Antibody variants against a kringle domain of hepatocyte growth factor

The site on this kringle domain of human hepatocyte growth factor posed a problem of mixed chemistry. It consisted mostly of loops, with acidic and basic side chains interspersed among aromatic rings, so an antibody Fv had to meet both kinds of charge while covering the nonpolar surface between them. All structures and binding outcomes here were computed, and none was checked by experiment.

Target sequence: CIIGKGRSYKGTVSITKSGIKCQPWSSMIPHEHSFLPSSYRGKDLQENYCRNPRGEEGGPWCFTSNPEVRYEVCDIPQC

Starting Fv: VH: EVQLVQSGAEVKKPGESLKISCKGSGYIFTAYWIGWVRQMPGKGLEWMGIILPDISLTRYSPSFQGQVTISADKSITTAYLQWSSLKASDTAMYYCARLMDSPSFRGYDLWGQGTLVTVSS VL: DIVMTQTPLSSPVTLGQPASISCRSSQSVLDLNGINHLSWLQQRPGQPPRLLIYEASNRLSGVPDRFSGSGAGTDFTLKISRVEAEDVGVYYCMQLFQSPYTFGGGTKVEIK

Predicted structure:
Amino acid sequence: CIIGKGRSYKGTVSITKSGIKCQPWSSMIPHEHSFLPSSYRGKDLQENYCRNPRGEEGGPWCFTSNPEVRYEVCDIPQC
Amino acid sequence: EVQLVQSGAEVKKPGESLKISCKGSGYIFTAYWIGWVRQMPGKGLEWMGIILPDISLTRYSPSFQGQVTISADKSITTAYLQWSSLKASDTAMYYCARLMDSPSFRGYDLWGQGTLVTVSS
Amino acid sequence: DIVMTQTPLSSPVTLGQPASISCRSSQSVLDLNGINHLSWLQQRPGQPPRLLIYEASNRLSGVPDRFSGSGAGTDFTLKISRVEAEDVGVYYCMQLFQSPYTFGGGTKVEIK
Repeated sequence: CIIGKGRSYKGTVSITKSGIKCQPWSSMIPHEHSFLPSSYRGKDLQENYCRNPRGEEGGPWCFTSNPEVRYEVCDIPQC
Repeated sequence: EVQLVQSGAEVKKPGESLKISCKGSGYIFTAYWIGWVRQMPGKGLEWMGIILPDISLTRYSPSFQGQVTISADKSITTAYLQWSSLKASDTAMYYCARLMDSPSFRGYDLWGQGTLVTVSS
Repeated sequence: DIVMTQTPLSSPVTLGQPASISCRSSQSVLDLNGINHLSWLQQRPGQPPRLLIYEASNRLSGVPDRFSGSGAGTDFTLKISRVEAEDVGVYYCMQLFQSPYTFGGGTKVEIK
């Protein structure tokens, strides 16, 4: 579960709200992006887990494995 | 203070090489893309290309592919724009800018002061 | 490449009166998340460009509320509700939807 915007979320949910598998944070395929683990130390950008490194209003999110959908929020319940 | 500071104006002759710089400070340099924009005298803005300094991932506008080199040195938080052989048509103002690219914000939110490059015989 | 067409080329306005700038893209800049990747930039004389509006309608922090953006898809408008002397300059739209990113040709706002 998440508290607030889920800035501290460190769970292993890796699927978006609509069921799309998340792209790994260290990967640039299919989406090129600036959210590399080395640039966000302490934000736990591991694997393809949903995270909220900048505190987006919609909560934890990820880049998606679908080339046509760049990112999407994950459906993680509030505590 | 969060800023991009560019190197000073250059006066060059055709055929000479040139490397101009864009130093970022006051923010996590590797978390943003750095883009380069040309403005020819009296003209509008032209996007030249972009780099992600953390891994030197570089993309160019087709109009500038092979004409310039974009690079970065993340250890000194600096991006570069480079010509191996300048032409008179390269006379322009060159801006660097950082691109914020997150779900809630996509935009060039910070710009350097510009570097005027003059190429004449 | 997405062509961005701005009108008018020049917009002379009386101080305190509104100005309206149009930007049309050759193809939609609306993504599948419903975001229009259209920015408005201001370039005052002798200065670098400055971001005013991102994602078609969102004002950057510190930008006066007399600036507003609207539109979707291919048609966008920047409005200045009451032009002030400091608003003189050239305004550019820019799409960030598809590489290569492209600018409109610019609209010069000046006081008559």

Numbering is sequential along each chain. Antibody residues are marked heavy or light, and each variant was compared with the incumbent, the best design up to that point.

Variant 1 was heavy Asp101Trp in CDR-H3, where the aspartate formed a salt bridge with target Arg70. Predicted affinity fell. The tryptophan lay against that arginine but could not pair with its charge, and light Asn33 lost its contacts with target Tyr71. The added packing probably did not repay these losses.

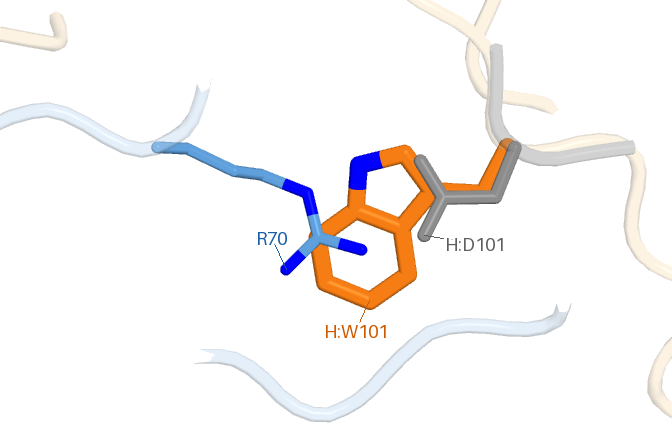
Heavy Asp101Trp beside target Arg70, with the old side chain in gray, the new one in orange and the target in blue. The close-ups each come from a single predicted structure, whose polar contacts are dashed; a bond that most other predictions lack is treated as absent in the text.

Variant 2 combined heavy Ala31Gln + Trp33Phe + Ser104Asp + Arg106Tyr. In CDR-H1, the alanine touched target Tyr40 and bonded through its backbone to Ser34, while the tryptophan covered target Glu32 and His33. In CDR-H3, the serine hydrogen-bonded to target Glu56 and the arginine sat near target Arg70. Predicted affinity rose slightly, and this became the incumbent.

The glutamine added hydrogen bonds to target Arg54 and the Ser39 backbone, and the phenylalanine rested on target His33 and Ser34. The aspartate bonded to the backbone of target Glu57, despite lying near the acidic Glu56, and the tyrosine only grazed the target. The extra bonds and the removal of a positive charge beside target Arg70 may have helped, but no change was isolated.

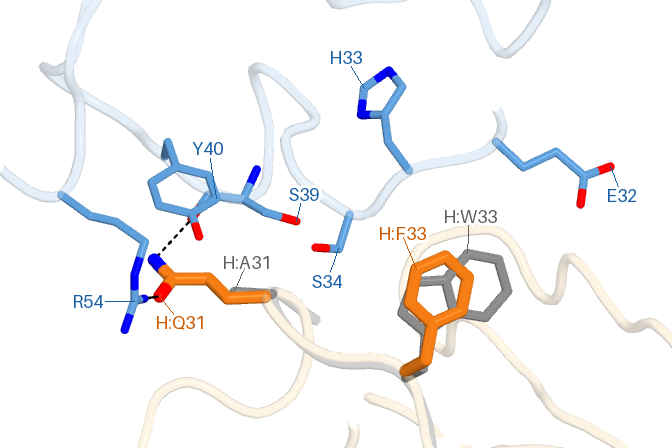
Heavy Ala31Gln + Trp33Phe with target Glu32, His33, Ser34, Ser39, Tyr40 and Arg54.

Variant 3 carried heavy Gln31Tyr + Met100Trp + Ser102Phe + Pro103Tyr. The glutamine held the contacts just described. In CDR-H3, the methionine leaned on target Arg54, the serine met target Phe35, Glu56 and Tyr71, and the proline nestled against target Glu56, Trp61 and Tyr71. Predicted affinity was far lower. The complex could not be modelled reliably, leaving no new contacts to interpret. Four large aromatic side chains may have been too much for this surface.

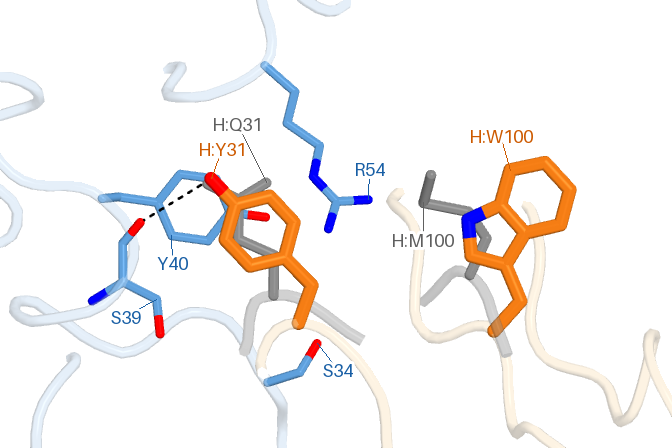
Heavy Gln31Tyr + Met100Trp with target Ser34, Ser39, Tyr40 and Arg54.

Variant 4 was heavy Tyr32Glu + Ile55Met + Leu57Ile with light Asn33Met. The tyrosine hydrogen-bonded to target Arg54, the two CDR-H2 residues together covered target Met28, Glu32 and Leu36, and the CDR-L1 asparagine bonded to the target Tyr71 backbone. The set was predicted to weaken binding greatly. Heavy Glu32 gained a salt bridge to target Arg54, but the side chains of heavy Gln31 and Met100 lost their hold on it. CDR-H2 kept little contact with target Met28, and light Met33 traded the hydrogen bond for packing against target Val69 and Glu72. These scattered losses plausibly outweighed the new charge pair.

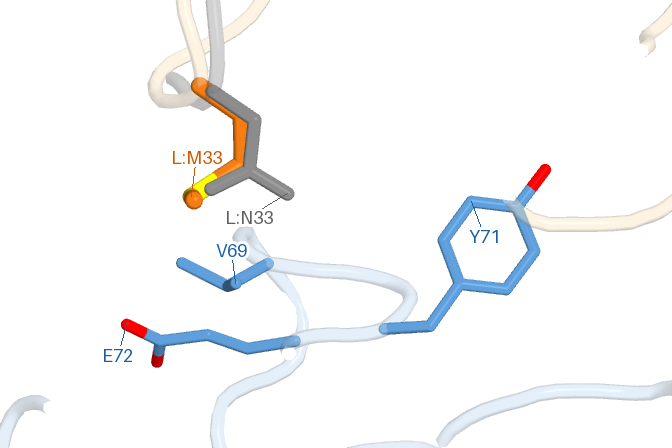
Light Asn33Met with target Val69, Tyr71 and Glu72.

Variant 5 was light Phe97Arg in CDR-L3, where the phenylalanine had no persistent contact with the target. Predicted affinity rose, and the change was carried forward. The arginine made no lasting contact in this model either, so contacts did not explain the gain. Longer-range attraction to the target's acidic residues was one possibility.

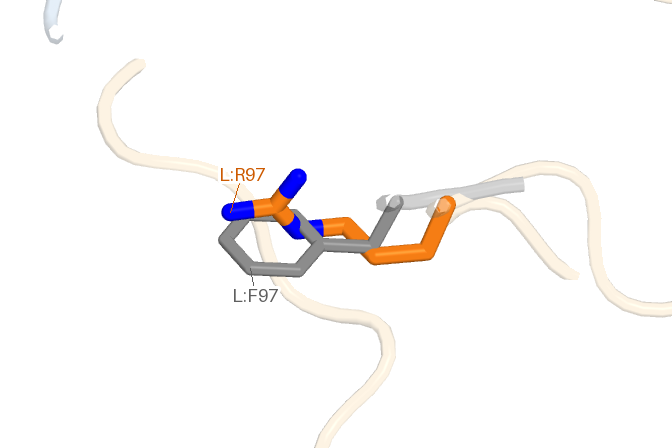
Light Phe97Arg, with no target residue close enough to be drawn.

Variant 6, heavy Met100Tyr, replaced a methionine that now lay against both target Phe35 and Arg54. The change was computed to be unfavorable. The tyrosine kept only the arginine contact, and heavy Ser102 also came away from target Phe35. A flexible chain probably fitted this spot better than a rigid ring.

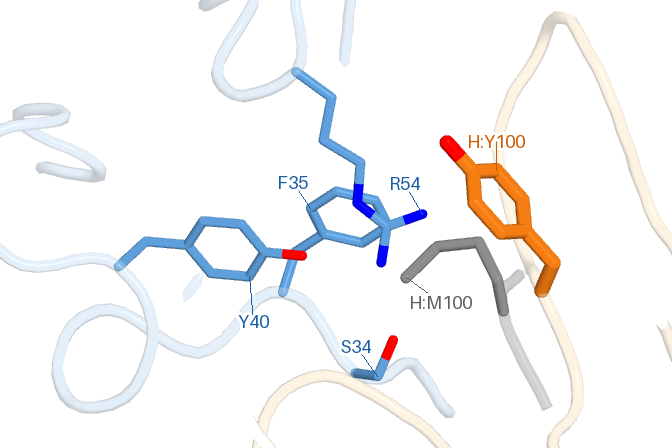
Heavy Met100Tyr with target Ser34, Phe35, Tyr40 and Arg54.

Variant 7 was heavy Arg59Tyr in CDR-H2, where the arginine was salt-bridged to target Glu32. Predicted affinity was lower. The tyrosine found no stable partner, and heavy Ile55 and Leu57 both slipped off target Met28. The charge pair may therefore have helped to seat the whole loop.

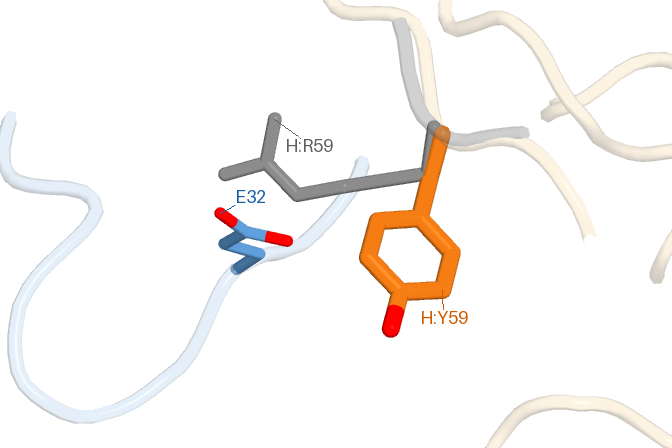
Heavy Arg59Tyr with target Glu32.

Variant 8 joined heavy Gln31Ala + Asp101Thr + Asp104Glu to light Asn33Trp. In the incumbent, heavy Gln31 bonded to target Ser34, Ser39 and Arg54, and heavy Asp101 engaged target His33, Ser34, Phe35 and Arg70. Heavy Asp104 lay along target Glu56 and Glu57, and light Asn33 held target Tyr71. Predicted affinity fell sharply.

The glutamate reached the backbone of target Gly58, and the tryptophan spread over target Val69, Tyr71 and Glu72. However, the alanine gave up the glutamine's side-chain bonds, and the threonine kept only a bond to target Ser34. Losing the salt bridge to target Arg70 likely contributed, as in variant 1.

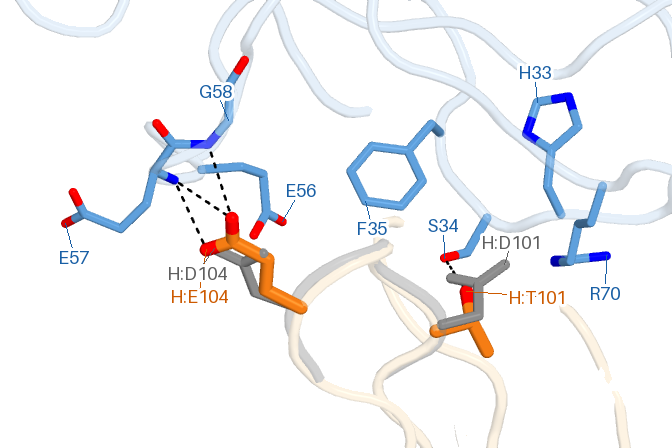
Heavy Asp101Thr + Asp104Glu with target His33, Ser34, Phe35, Glu56, Glu57, Gly58 and Arg70.

Variant 9 was heavy Ile28Thr + Met100Glu + Asp104Pro + Tyr106Phe. The isoleucine and tyrosine merely brushed target Ser39 and Arg70, respectively. The methionine touched target Phe35 and Arg54, and the aspartate hydrogen-bonded to target Glu56 and Glu57. The combination was computed to be strongly unfavorable. The glutamate paired with target Arg54, but the proline made little contact, and neighboring heavy Pro103 left target Glu56. Proline lacks a backbone NH, which could explain the missing backbone bond, though its share of the decline was unknown.

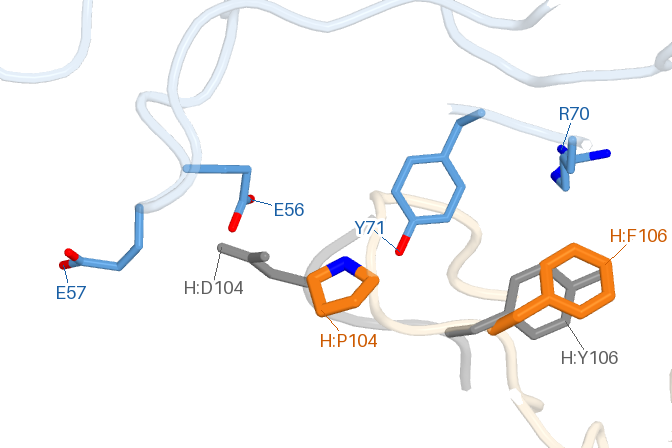
Heavy Asp104Pro + Tyr106Phe with target Glu56, Glu57, Arg70 and Tyr71.

Variant 10 had heavy Met100Glu alone, again replacing the side chain against target Phe35 and Arg54. It was predicted to weaken binding. The salt bridge to target Arg54 formed, but the Phe35 contact disappeared, and heavy Ser102 and Asp104 lost hydrogen bonds to target Glu56. Together with variant 6, this suggested that methionine's nonpolar fit was worth more here than a complementary charge.

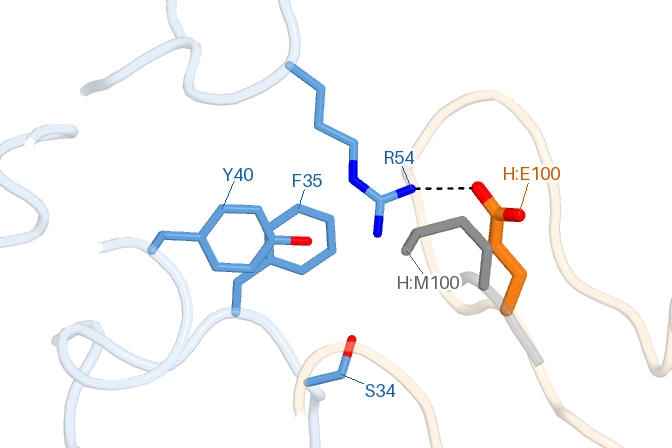
Heavy Met100Glu with target Ser34, Phe35, Tyr40 and Arg54.

Variant 11 carried heavy Asp54Thr + Leu57Lys + Ser102Lys + Pro103Ile. The aspartate touched target Leu36 and bonded to Ser38 and Ser39 in a short helix, and the leucine covered target Met28 and Glu32. The serine and proline sat among target Phe35, Glu56, Trp61 and Tyr71. Predicted affinity fell a long way.

The isoleucine reproduced the proline's contacts, and heavy Lys57 added a salt bridge to target Glu32. But the threonine lost target Ser38, and heavy Lys102 left target Phe35 and Glu56 to lie against the positively charged Arg54. Either change could have driven the decline.

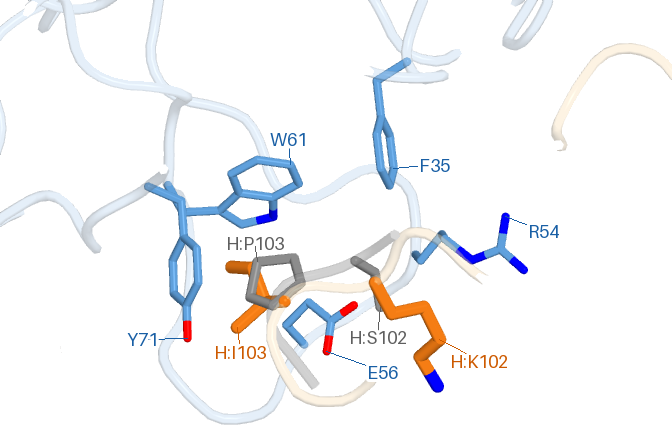
Heavy Ser102Lys + Pro103Ile with target Phe35, Arg54, Glu56, Trp61 and Tyr71.

Variant 12 was heavy Ile28Thr + Gln31Glu + Phe33Trp + Met100Glu. The isoleucine skimmed target Ser39, the phenylalanine rested on target His33 and Ser34, and the glutamine and methionine shared target Arg54. Predicted affinity was lower. Both glutamates formed salt bridges with that arginine, and the tryptophan lay over target Glu32 and His33. Heavy Met100Glu, unfavorable alone in the predictions, may have been enough to account for this.

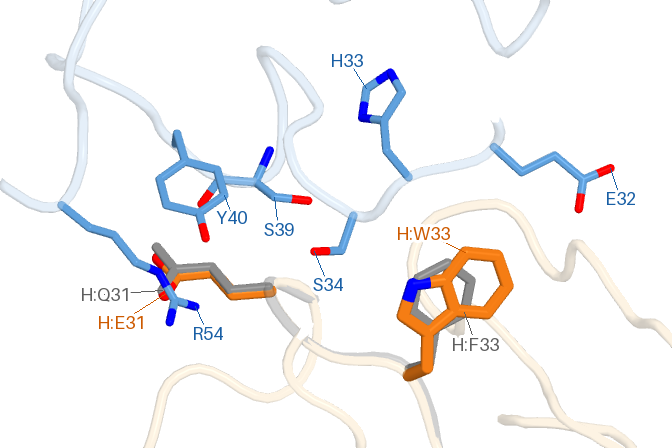
Heavy Gln31Glu + Phe33Trp with target Glu32, His33, Ser34, Ser39, Tyr40 and Arg54.

Variant 13 combined heavy Thr30Ile + Asp54Glu with light Asp31Glu + Ser99Lys. Both heavy residues hydrogen-bonded to target Ser39, and the aspartate also met target Leu36 and Ser38. Neither light residue had a regular partner on the target. Predicted affinity was higher, and this variant became the incumbent.

Light Glu31 reached target Arg70 and bonded to its backbone, while light Lys99 formed a salt bridge with target Glu32. Heavy Ile30 packed against target Ser39 and kept the backbone bond, and heavy Glu54 retained target Leu36 and Ser38. The longer light-chain residues plausibly helped by widening the interface, although the four changes were not separated.

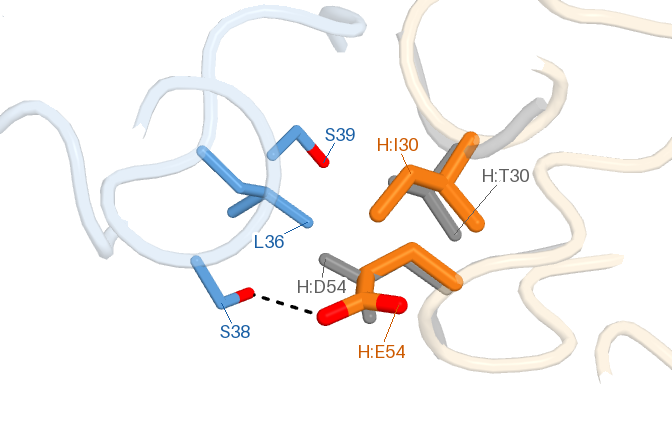
Heavy Thr30Ile + Asp54Glu with target Leu36, Ser38 and Ser39.

Variant 14 was heavy Ile55Phe, at a CDR-H2 position resting on target Met28 and Leu36. Predicted affinity was essentially unchanged, and the incumbent stayed. The ring covered the same residues, suggesting that this nonpolar patch accepted either shape without rewarding extra bulk.

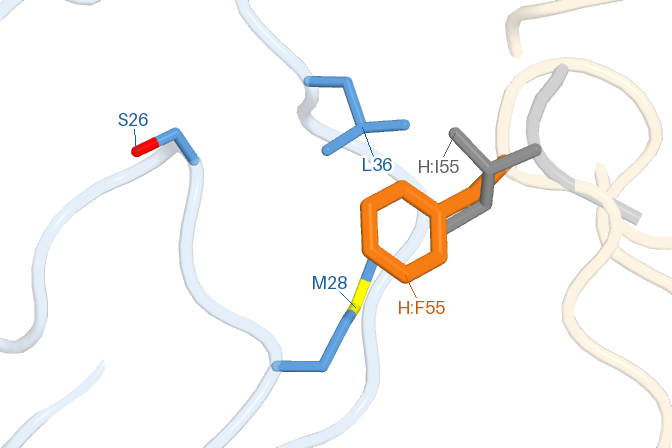
Heavy Ile55Phe with target Ser26, Met28 and Leu36.

Variant 15 was heavy Ser102Glu. The serine touched target Phe35 and hydrogen-bonded to Glu56 and, through its backbone, to Tyr71. Predicted affinity fell. The glutamate formed a salt bridge with target Arg54 but sat near the like-charged Glu56, and heavy Met100 lost both its packing partners. Since lysine here had also lost the serine's contacts, length probably mattered as well as charge.

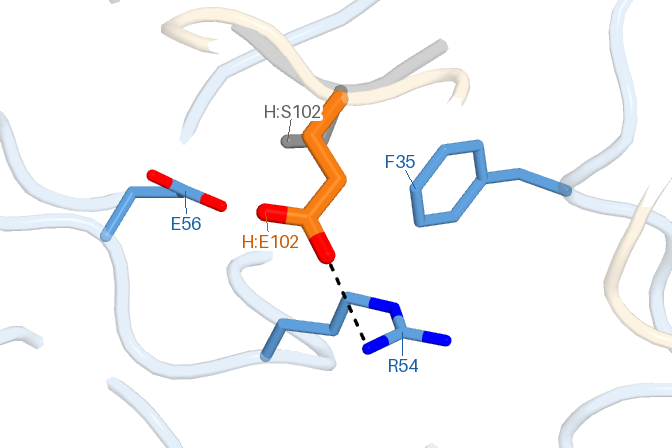
Heavy Ser102Glu with target Phe35, Arg54 and Glu56.

The best design overall was variant 13, with a confidently modelled interface and a predicted affinity far above that of the start. It carried heavy Thr30Ile + Ala31Gln + Trp33Phe + Asp54Glu + Ser104Asp + Arg106Tyr and light Asp31Glu + Phe97Arg + Ser99Lys. In this model, light Arg97 formed a salt bridge with target Glu68, a possible clue to its earlier benefit.

Final Fv: VH: EVQLVQSGAEVKKPGESLKISCKGSGYIFIQYFIGWVRQMPGKGLEWMGIILPEISLTRYSPSFQGQVTISADKSITTAYLQWSSLKASDTAMYYCARLMDSPDFYGYDLWGQGTLVTVSS VL: DIVMTQTPLSSPVTLGQPASISCRSSQSVLELNGINHLSWLQQRPGQPPRLLIYEASNRLSGVPDRFSGSGAGTDFTLKISRVEAEDVGVYYCMQLRQKPYTFGGGTKVEIK

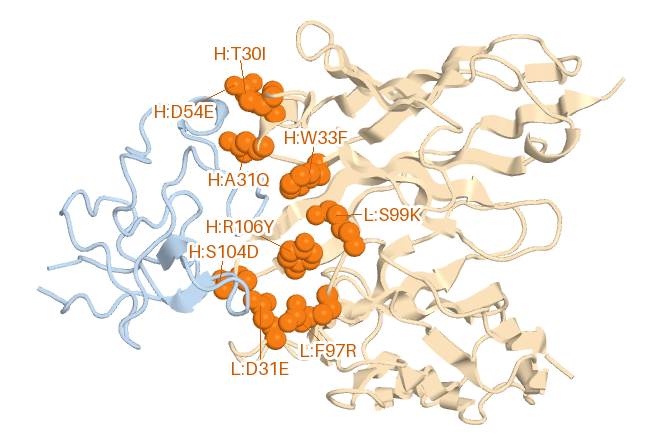
The whole final complex, with the target in pale blue, the Fv in pale orange and the side chains that differ from the start as orange spheres.

The predictions favored an interface centered on CDR-H3: flexible, nonpolar heavy Met100 against target Phe35 and Arg54, acidic heavy Asp101 paired with target Arg70, and small, polar heavy Ser102 beside target Glu56. In CDR-H2, they favored heavy Arg59 opposite target Glu32 and accepted either isoleucine or phenylalanine at heavy 55. Arginine was preferred at light 97. Support for hydrogen-bonding heavy Gln31 and Asp104, neutral heavy Tyr106, and the longer light Glu31 and Lys99 came only from combined changes.

The predictions disfavored replacing the salt-bridging residues at heavy 59 and 101 with aromatic rings, placing a ring at heavy 100, or lengthening heavy 102. They also argued against adding acids around target Arg54, since every variant that gained a salt bridge there lost other contacts and had lower predicted affinity.